# Fitting a minibinder to an arginine-rich site on a Sphingomonas thermonuclease family protein

This site on a Sphingomonas thermonuclease family protein poses two chemical problems at once. Arginines on its strands and loops present a broad positive charge, while a neighbouring loop rich in proline and glycine exposes backbone groups and small nonpolar patches. A binder has to complement the charge and fit the loop without burying polar atoms that lack partners. All structures and binding effects described here were computed, and none was measured in a laboratory.

Target sequence: MLLGTVLHARCPAGEPIYGCRAVDGDTLRCGQERVRLLGIDAPEMPGHCRRGRRCVQGDPFISKARLEASLDRQMSIVRVGQDRYGRTLATVVGRHGDLSCWQLVGGVATYRPSWDNGSRVARVCKNLR

Starting minibinder, 82 residues: MEKLSKKQKEELQEMIDTWKEIKEFAKKYGLELGYDPDDYIEDLEKVLNGKIPSDYIGEGAYEQFKRFRKKFYKFKKKIEKQ

Predicted complex (target, then binder):
Amino acid sequence: MLLGTVLHARCPAGEPIYGCRAVDGDTLRCGQERVRLLGIDAPEMPGHCRRGRRCVQGDPFISKARLEASLDRQMSIVRVGQDRYGRTLATVVGRHGDLSCWQLVGGVATYRPSWDNGSRVARVCKNLR
Amino acid sequence: MEKLSKKQKEELQEMIDTWKEIKEFAKKYGLELGYDPDDYIEDLEKVLNGKIPSDYIGEGAYEQFKRFRKKFYKFKKKIEKQ
Repeated sequence: MLLGTVLHARCPAGEPIYGCRAVDGDTLRCGQERVRLLGIDAPEMPGHCRRGRRCVQGDPFISKARLEASLDRQMSIVRVGQDRYGRTLATVVGRHGDLSCWQLVGGVATYRPSWDNGSRVARVCKNLR
Repeated sequence: MEKLSKKQKEELQEMIDTWKEIKEFAKKYGLELGYDPDDYIEDLEKVLNGKIPSDYIGEGAYEQFKRFRKKFYKFKKKIEKQ
């Protein structure tokens, strides 16, 4: 009873999420929810990259296809916030483990520590030097 | 949307129209795309209609898109000559 349900959140396991598709190499669409994966920056699909920003080099279609290959019908999501575009900021676990890590291991995304919300991806992904 | 210039609105509309054209082209010729154009159309329309901030789509995005559009029309021309 002390510390309420907020403090009972042990939060190692995520919530179930269904019906997701990759939009690009770091973003999912799950019904009406857009999910932005923590800690990574993938090449942007045509028309979404600002000129002069440090857009990730690489083929966005390859990055997207790799993310798509990691999806299951049911996955596990830990939501940590929402950005100013209305996207859910989260980690997601799919067929091959953490999706951010999957993209990093495949070399189709760049790690961004300041986007990792307290090193959530780094804790589960050994290749984040 | 607020703060969008006339030029920016025209660029957004051109990108939307191009994605719609790609969708219809794929349907007409039975081509399987590795993506769903509706995902990108939806985002662009939200920006155009002021439902999300316009900096979601950056200035360089249109230049990147034009290179992609050129490749699409080259491919389309080849297919339609058959």

In the starting model, the binder's Asp36, Asp39, Glu42 and Asp43 faced the target's strand residues Arg21, Arg29 and Arg34. The binder loop after helix 2 lay against target Tyr85, and helix 3 covered the target's Pro46–His48 loop. Each mutant was made from, and compared with, the best design so far, called the parent.

## L44Y, Y56F and E59P

With L44Y, Y56F and E59P together, computed binding went up. Leu44, in binder helix 2, had made no steady contact. Tyrosine there reached target Gly47 and His48 and hydrogen-bonded to the backbone of Pro46 and Gly47. In the binder loop, Phe56 kept the contact with target Tyr85 but lost Arg87, and Pro59 gave up a marginal touch on target Arg51.

Tyrosine's reach and hydroxyl plausibly suited the exposed backbone, although no substitution was tested alone. This mutant became the parent.

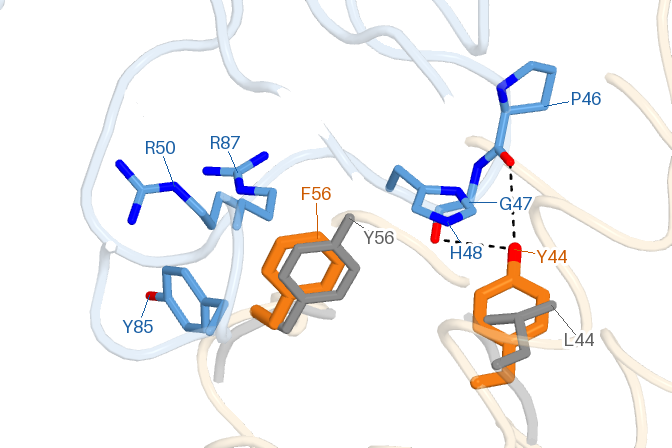
Y56F and L44Y near target Pro46, Gly47, His48 and Tyr85, with old side chains gray, new ones orange and target residues blue. These views use one predicted model apiece and draw its polar contacts as dashes; some don't hold up in repeat predictions, and the text doesn't count them.

## D55E and F56L

Predicted affinity fell sharply with D55E and F56L, and no reliable pose emerged. In the parent, binder Asp55 formed a salt bridge with target Arg84 and a hydrogen bond with Tyr85, which Phe56 also touched. Glutamate keeps the charge but extends it by a carbon, while leucine removes a flat ring. Either could have spoiled the fit around Tyr85.

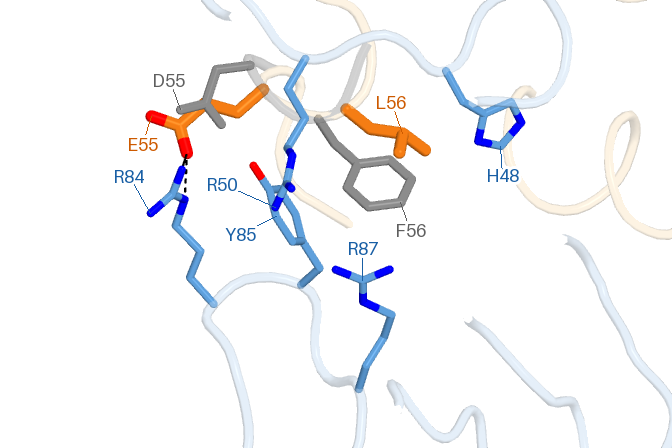
F56L and D55E beside target Arg84, Tyr85 and Arg87.

## Y40A, F56L and Q64E

Combining Y40A, F56L and Q64E sent computed binding far down, again without a trustworthy pose. Binder Tyr40 had spanned target Val23, Met45 and His48, which alanine is too short to do. Binder Gln64 had hydrogen-bonded to the backbone of target Gly47, and glutamate lacks its amide donor. With the ring at binder position 56 also gone, the cause could not be separated.

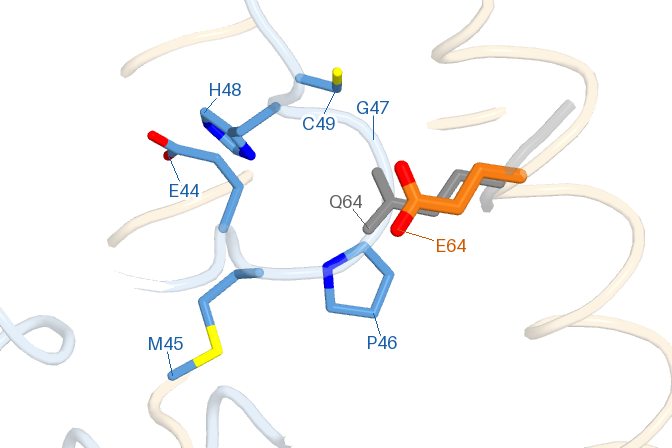
Q64E beside target Pro46, Gly47 and His48.

## Y40N and Q64S

The pair Y40N and Q64S raised predicted affinity. Binder Asn40 gave up tyrosine's contacts with target Val23 and Met45 and hydrogen-bonded to His48. Ser64, in helix 3, kept the bond to the target's Gly47 backbone but no longer lay against Pro46. Elsewhere, binder Tyr35 reached target Met45, and Phe56 gained Arg87 and a backbone hydrogen bond with Arg50, while Asp39 and Tyr44 lost some contacts.

Shorter polar side chains may have let the binder settle more comfortably around the target loop. Both were carried forward.

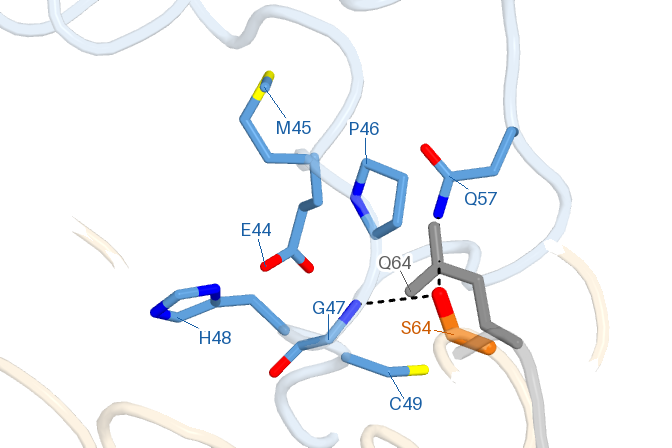
Q64S beside target Pro46, Gly47 and His48.

## Y35F

Computed binding went up with Y35F alone. This binder loop residue rested against target Met45, Phe61 and Lys64 both before and after. Its hydroxyl had made no hydrogen bond to the target, so removing it probably spared the cost of burying a polar group on a largely nonpolar patch.

Binder Asn40 also gained a hydrogen bond to the target's Pro46 backbone, while Phe68 lost touch with target Phe61. Phe35 joined the parent.

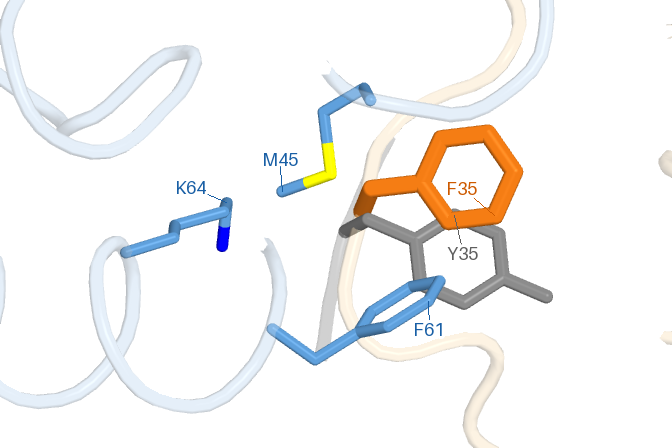
Y35F against target Met45, Phe61 and Lys64.

## N40Y and D43E

N40Y with D43E produced a large fall in predicted affinity. Binder Tyr40 recovered its contacts with target Val23 and Met45, but at the expense of asparagine's hydrogen bonds to Pro46 and His48. Glu43 preserved aspartate's salt bridge to target Arg34 and hydrogen bond to His48.

Binder Phe35 lost target Met45, and Phe56 lost its backbone bond with Arg50. This reversed earlier gains and suggested that added bulk on helix 2 had shifted the fit. The parent was kept.

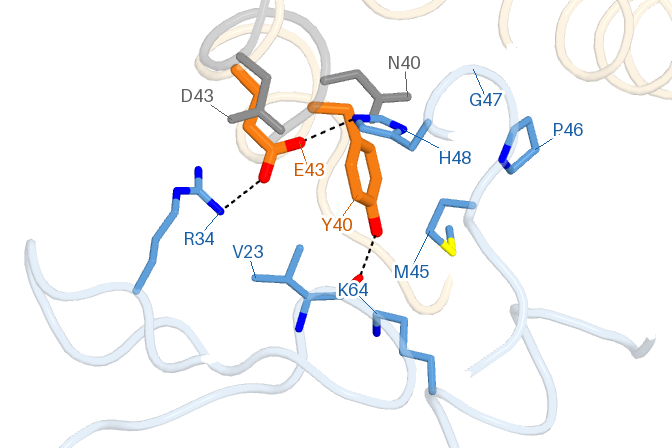
N40Y and D43E near target Val23, Arg34, Met45 and His48.

## N40F, F56L and G60R

For N40F, F56L and G60R, computed binding went down steeply. Binder Phe40 touched target Met45 and His48 but could not replace asparagine's hydrogen bonds. Leu56 held only Tyr85, where phenylalanine had also reached target Arg50 and Arg87. Binder Gly60 had paired backbone to backbone with target Cys49 and Gly52. Arginine replaced that pairing with a Cys49 contact and a bond to the Arg53 backbone, and brought positive charge to an already positive surface.

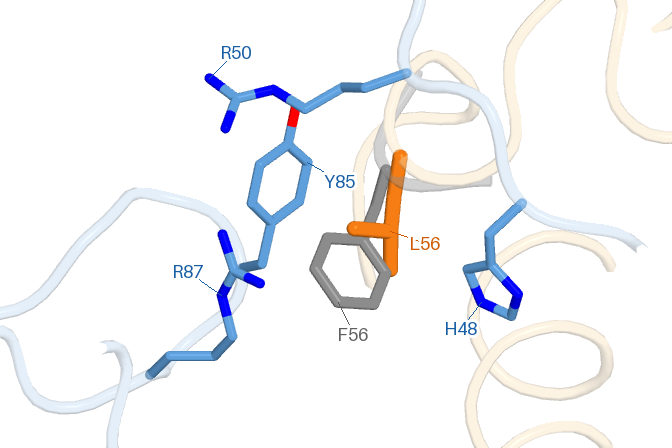
F56L among target His48, Arg50, Tyr85 and Arg87.

## F35I, Y44M and S64P

Predicted affinity dropped heavily when F35I, Y44M and S64P were combined. Binder Ile35 touched the same three target residues as phenylalanine. Met44 still met target Gly47 but lost the hydrogen bond to its backbone, and Pro64 lost the other bond to that residue. Binder Asn40 also let go of the target's Pro46 backbone. Leaving this loop short of polar partners was a likely cost, and proline may also have strained helix 3.

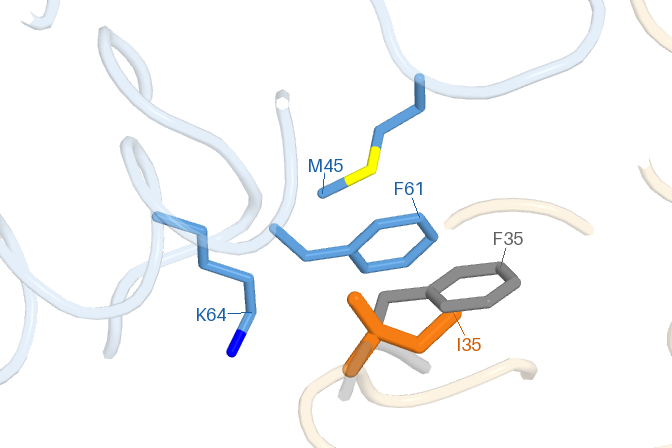
F35I against target Met45, Phe61 and Lys64.

## I52L

I52L left computed binding essentially unchanged. Both isomers at this binder loop position leaned on target Tyr85, suggesting that the contact was insensitive to where the side chain branched. The parent retained isoleucine.

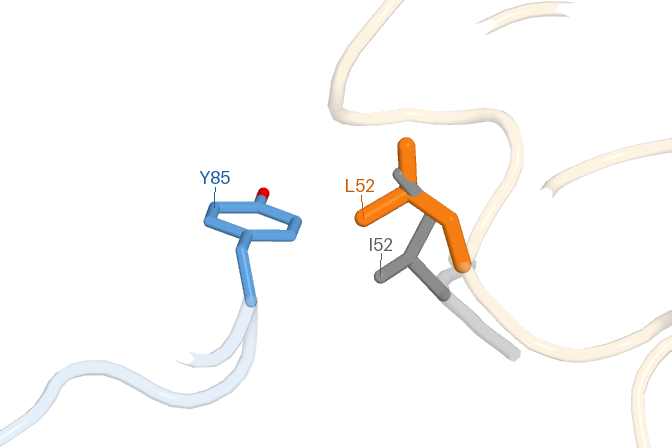
I52L beside target Tyr85.

## D39S, N40Y and G60I

A steep fall in predicted affinity followed D39S, N40Y and G60I, with no dependable pose. Serine removed the charge with which binder Asp39 had bridged target Arg21 and Arg29. Tyrosine replaced the amide that bonded to target Pro46 and His48, and isoleucine put a branched side chain where binder Gly60 had closely approached Cys49. Any of these could have contributed.

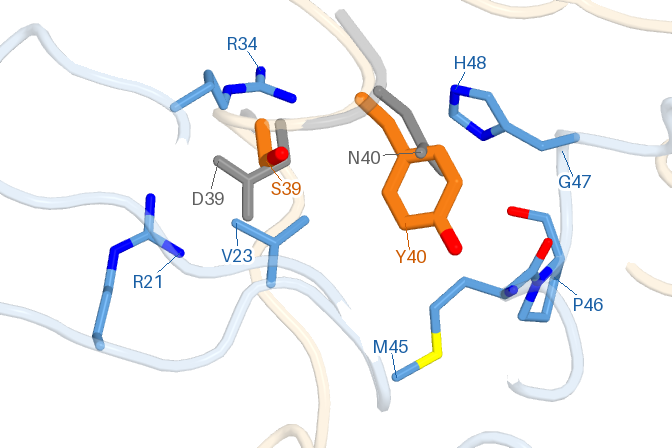
N40Y and D39S laid onto the earlier design's pose, near target Arg21, Val23, Pro46 and His48.

## G34H, N40Y and F56Y

G34H, N40Y and F56Y drove computed binding far down. Binder His34 kept glycine's backbone hydrogen bond to target Lys64. Tyr40 again traded asparagine's hydrogen bonds for contacts toward target Val23, and Tyr56 held Tyr85 and Arg87 but lost Arg50. Binder Ile57 also lost its backbone pairing with target Cys49. The restored tyrosines may have loosened the hold on the target loop, though histidine's share remained unknown.

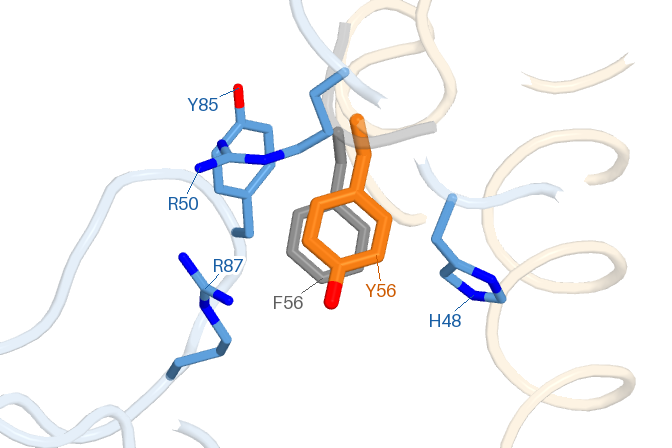
F56Y among target His48, Arg50, Tyr85 and Arg87.

## F56Y, P59E and S64Q

Restoring three starting residues through F56Y, P59E and S64Q lowered predicted affinity greatly, and the complex could not be modelled with confidence. In the parent, binder Phe56 and Pro59 both lay against target Arg50, while Ser64 bonded to Gly47. Glutamate might seem a natural partner for arginine, but any attraction apparently failed to offset the added hydroxyl, the more flexible loop or the longer side chain at position 64.

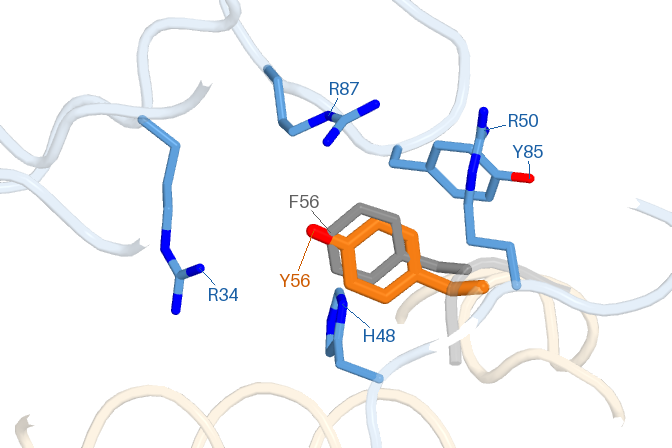
F56Y near target Arg34, His48, Arg50, Tyr85 and Arg87.

## E32P and Y62F

Computed binding went down markedly with E32P and Y62F. Neither binder position, one in a loop and one in helix 3, made a steady target contact before or after. The only gain was binder Pro59 touching target Arg51, so the contacts did not explain the result. Proline may have distorted the loop leading to binder Phe35, and the lost negative charge could also have mattered.

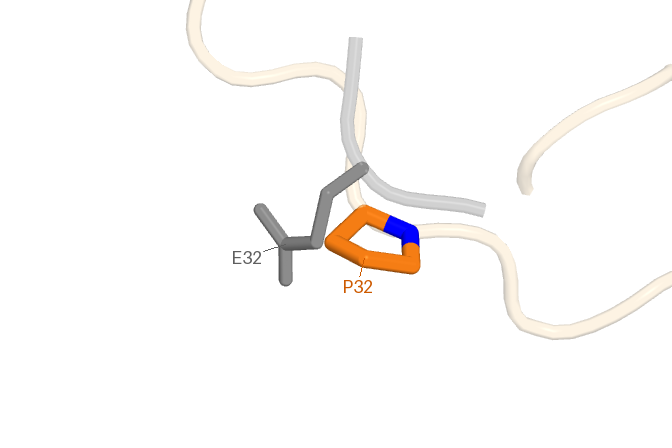
E32P, with no target residue close enough to be drawn.

## E42Q, F56Y and F65Q

With E42Q, F56Y and F65Q, predicted affinity fell a long way and no credible pose remained. Glutamine neutralized binder Glu42, which had formed salt bridges with target Arg29 and Arg34. Position 56 gained a hydroxyl within its cluster of contacts. Binder Phe65 had only grazed target Gly47, but making it polar might have weakened the binder's own core.

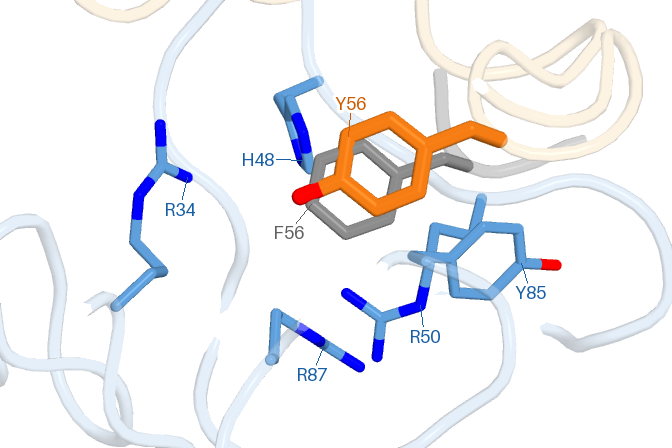
F56Y near target Arg34, Arg50, Tyr85 and Arg87.

## D39N, S64I and F68H

D39N, S64I and F68H brought computed binding down sharply, and the binder adopted a different pose. Originally, binder Asp39 had paired with target Arg21 and Arg29, Ser64 had bonded to Gly47, and Phe68 had covered Pro46. Now Asn39 met target Arg112, Ile64 met Leu104 and Leu128, and His68 met Thr110. The move probably reflected lost anchors at the original site more than a good alternative fit.

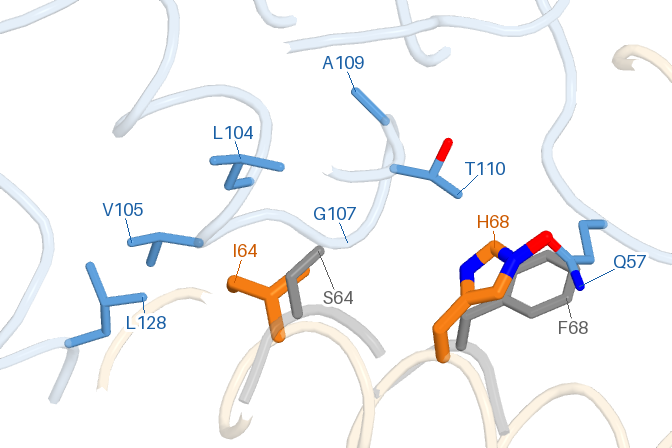
S64I and F68H, with the old binder laid onto the new pose, near target Leu104, Thr110 and Leu128.

## I52L, Y62F and F75L

Predicted affinity rose with I52L, Y62F and F75L. Binder Leu52 maintained the contact with target Tyr85, while positions 62 and 75 in helix 3 had no steady target contact in either form. Binder Phe56 gained target His48, and Glu42 lost its salt bridge to Arg34.

Since I52L alone had been neutral, the helix 3 substitutions may have helped through internal packing, though the contacts gave no clear explanation. The result also made E32P the likelier cause of the earlier fall with Y62F. All three substitutions entered the parent.

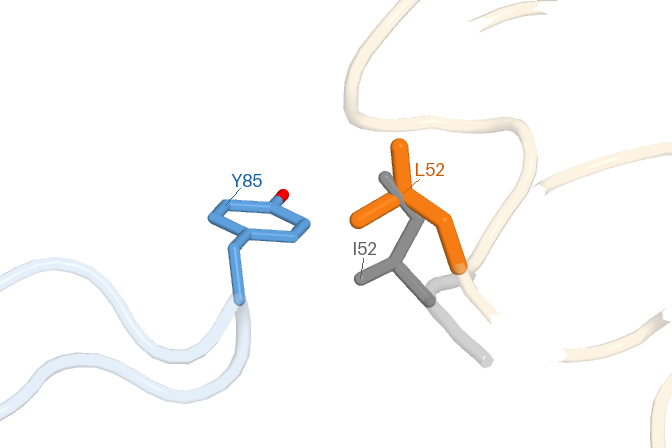
I52L next to target Tyr85.

## F56M, F65L and R67F

A large drop in computed binding accompanied F56M, F65L and R67F, along with a change of pose. Binder Phe56 had contacted target His48, Arg50, Tyr85 and Arg87, whereas Met56 lay by Arg53 and Trp115. Leu65 lost a faint contact with target Gly47. Position 67, which had merely brushed target Val56, now met Ser119, Ala122 and Arg123. Flexible methionine may have been a poor replacement for the ring, while the new phenylalanine may have favored another surface.

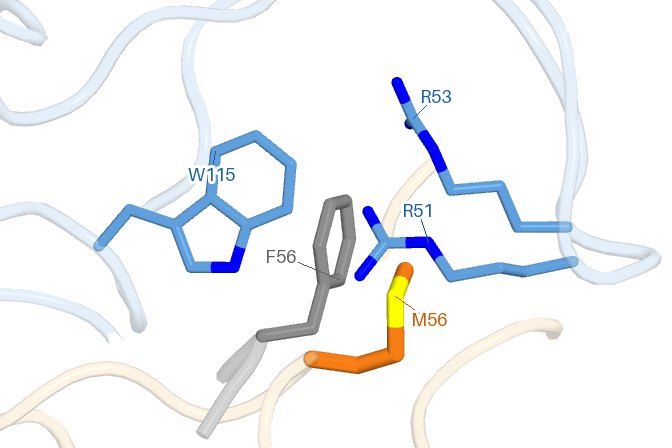
F56M, with the old binder laid onto the new pose, near target Arg51, Arg53 and Trp115.

## F68I

F68I alone caused predicted affinity to fall steeply, leaving no convincing pose. Binder Phe68, in helix 3, had rested on target Pro46. Aromatic faces pack well against proline rings, and the shorter, branched isoleucine probably could not reproduce that fit or support the helix in the same way.

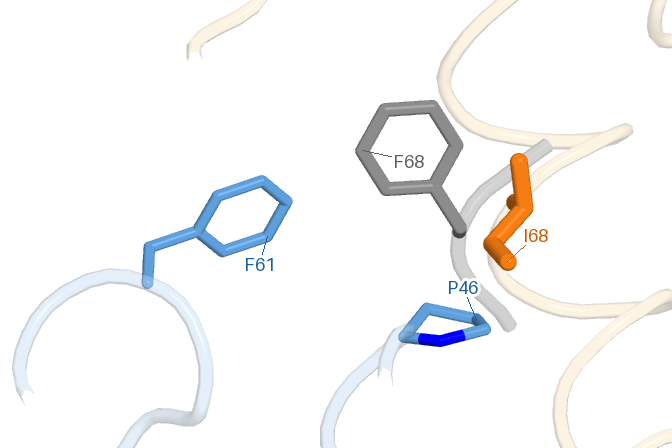
F68I near target Pro46 and Phe61.

## The resulting design

The best design was the I52L, Y62F and F75L mutant, which also inherited Y35F, Y40N, L44Y, Y56F, E59P and Q64S. Its predicted affinity was far above that of the start, and its interface was modelled with confidence.

Final sequence: MEKLSKKQKEELQEMIDTWKEIKEFAKKYGLELGFDPDDNIEDYEKVLNGKLPSDFIGPGAFESFKRFRKKFYKLKKKIEKQ

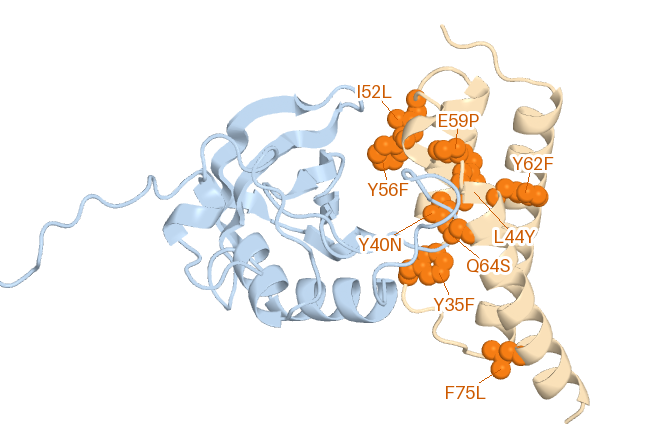
The whole final complex, with the target pale blue, the binder pale orange and side chains that differ from the start as orange spheres.

## What this target wants from a binder

The predictions favored phenylalanine at binder position 35, against target Met45, Phe61 and Lys64, and at position 68, against Pro46. These preferences had the most direct support, each coming from a single substitution. Phenylalanine was also favored at 56, among target His48, Arg50, Tyr85 and Arg87, although its alternatives always came with other changes. Either leucine or isoleucine served at 52.

Along the target's Pro46–Cys49 loop, the predictions favored hydrogen-bonding partners: compact Asn40 and Ser64, the longer Tyr44, and the backbone of Ile57 and Gly60. The target's arginines were met by binder acids, with Asp39 at Arg21 and Arg29, Glu42 at Arg29, Asp43 at Arg34 and Asp55 at Arg84.

The clearest thing to avoid was isoleucine in place of Phe68. On the weaker evidence of combined substitutions, the predictions also disfavored neutralizing or lengthening those acids, returning a ring to position 40, adding bulk at 60, removing the hydrogen-bond donors at 44 and 64, and placing proline at 32.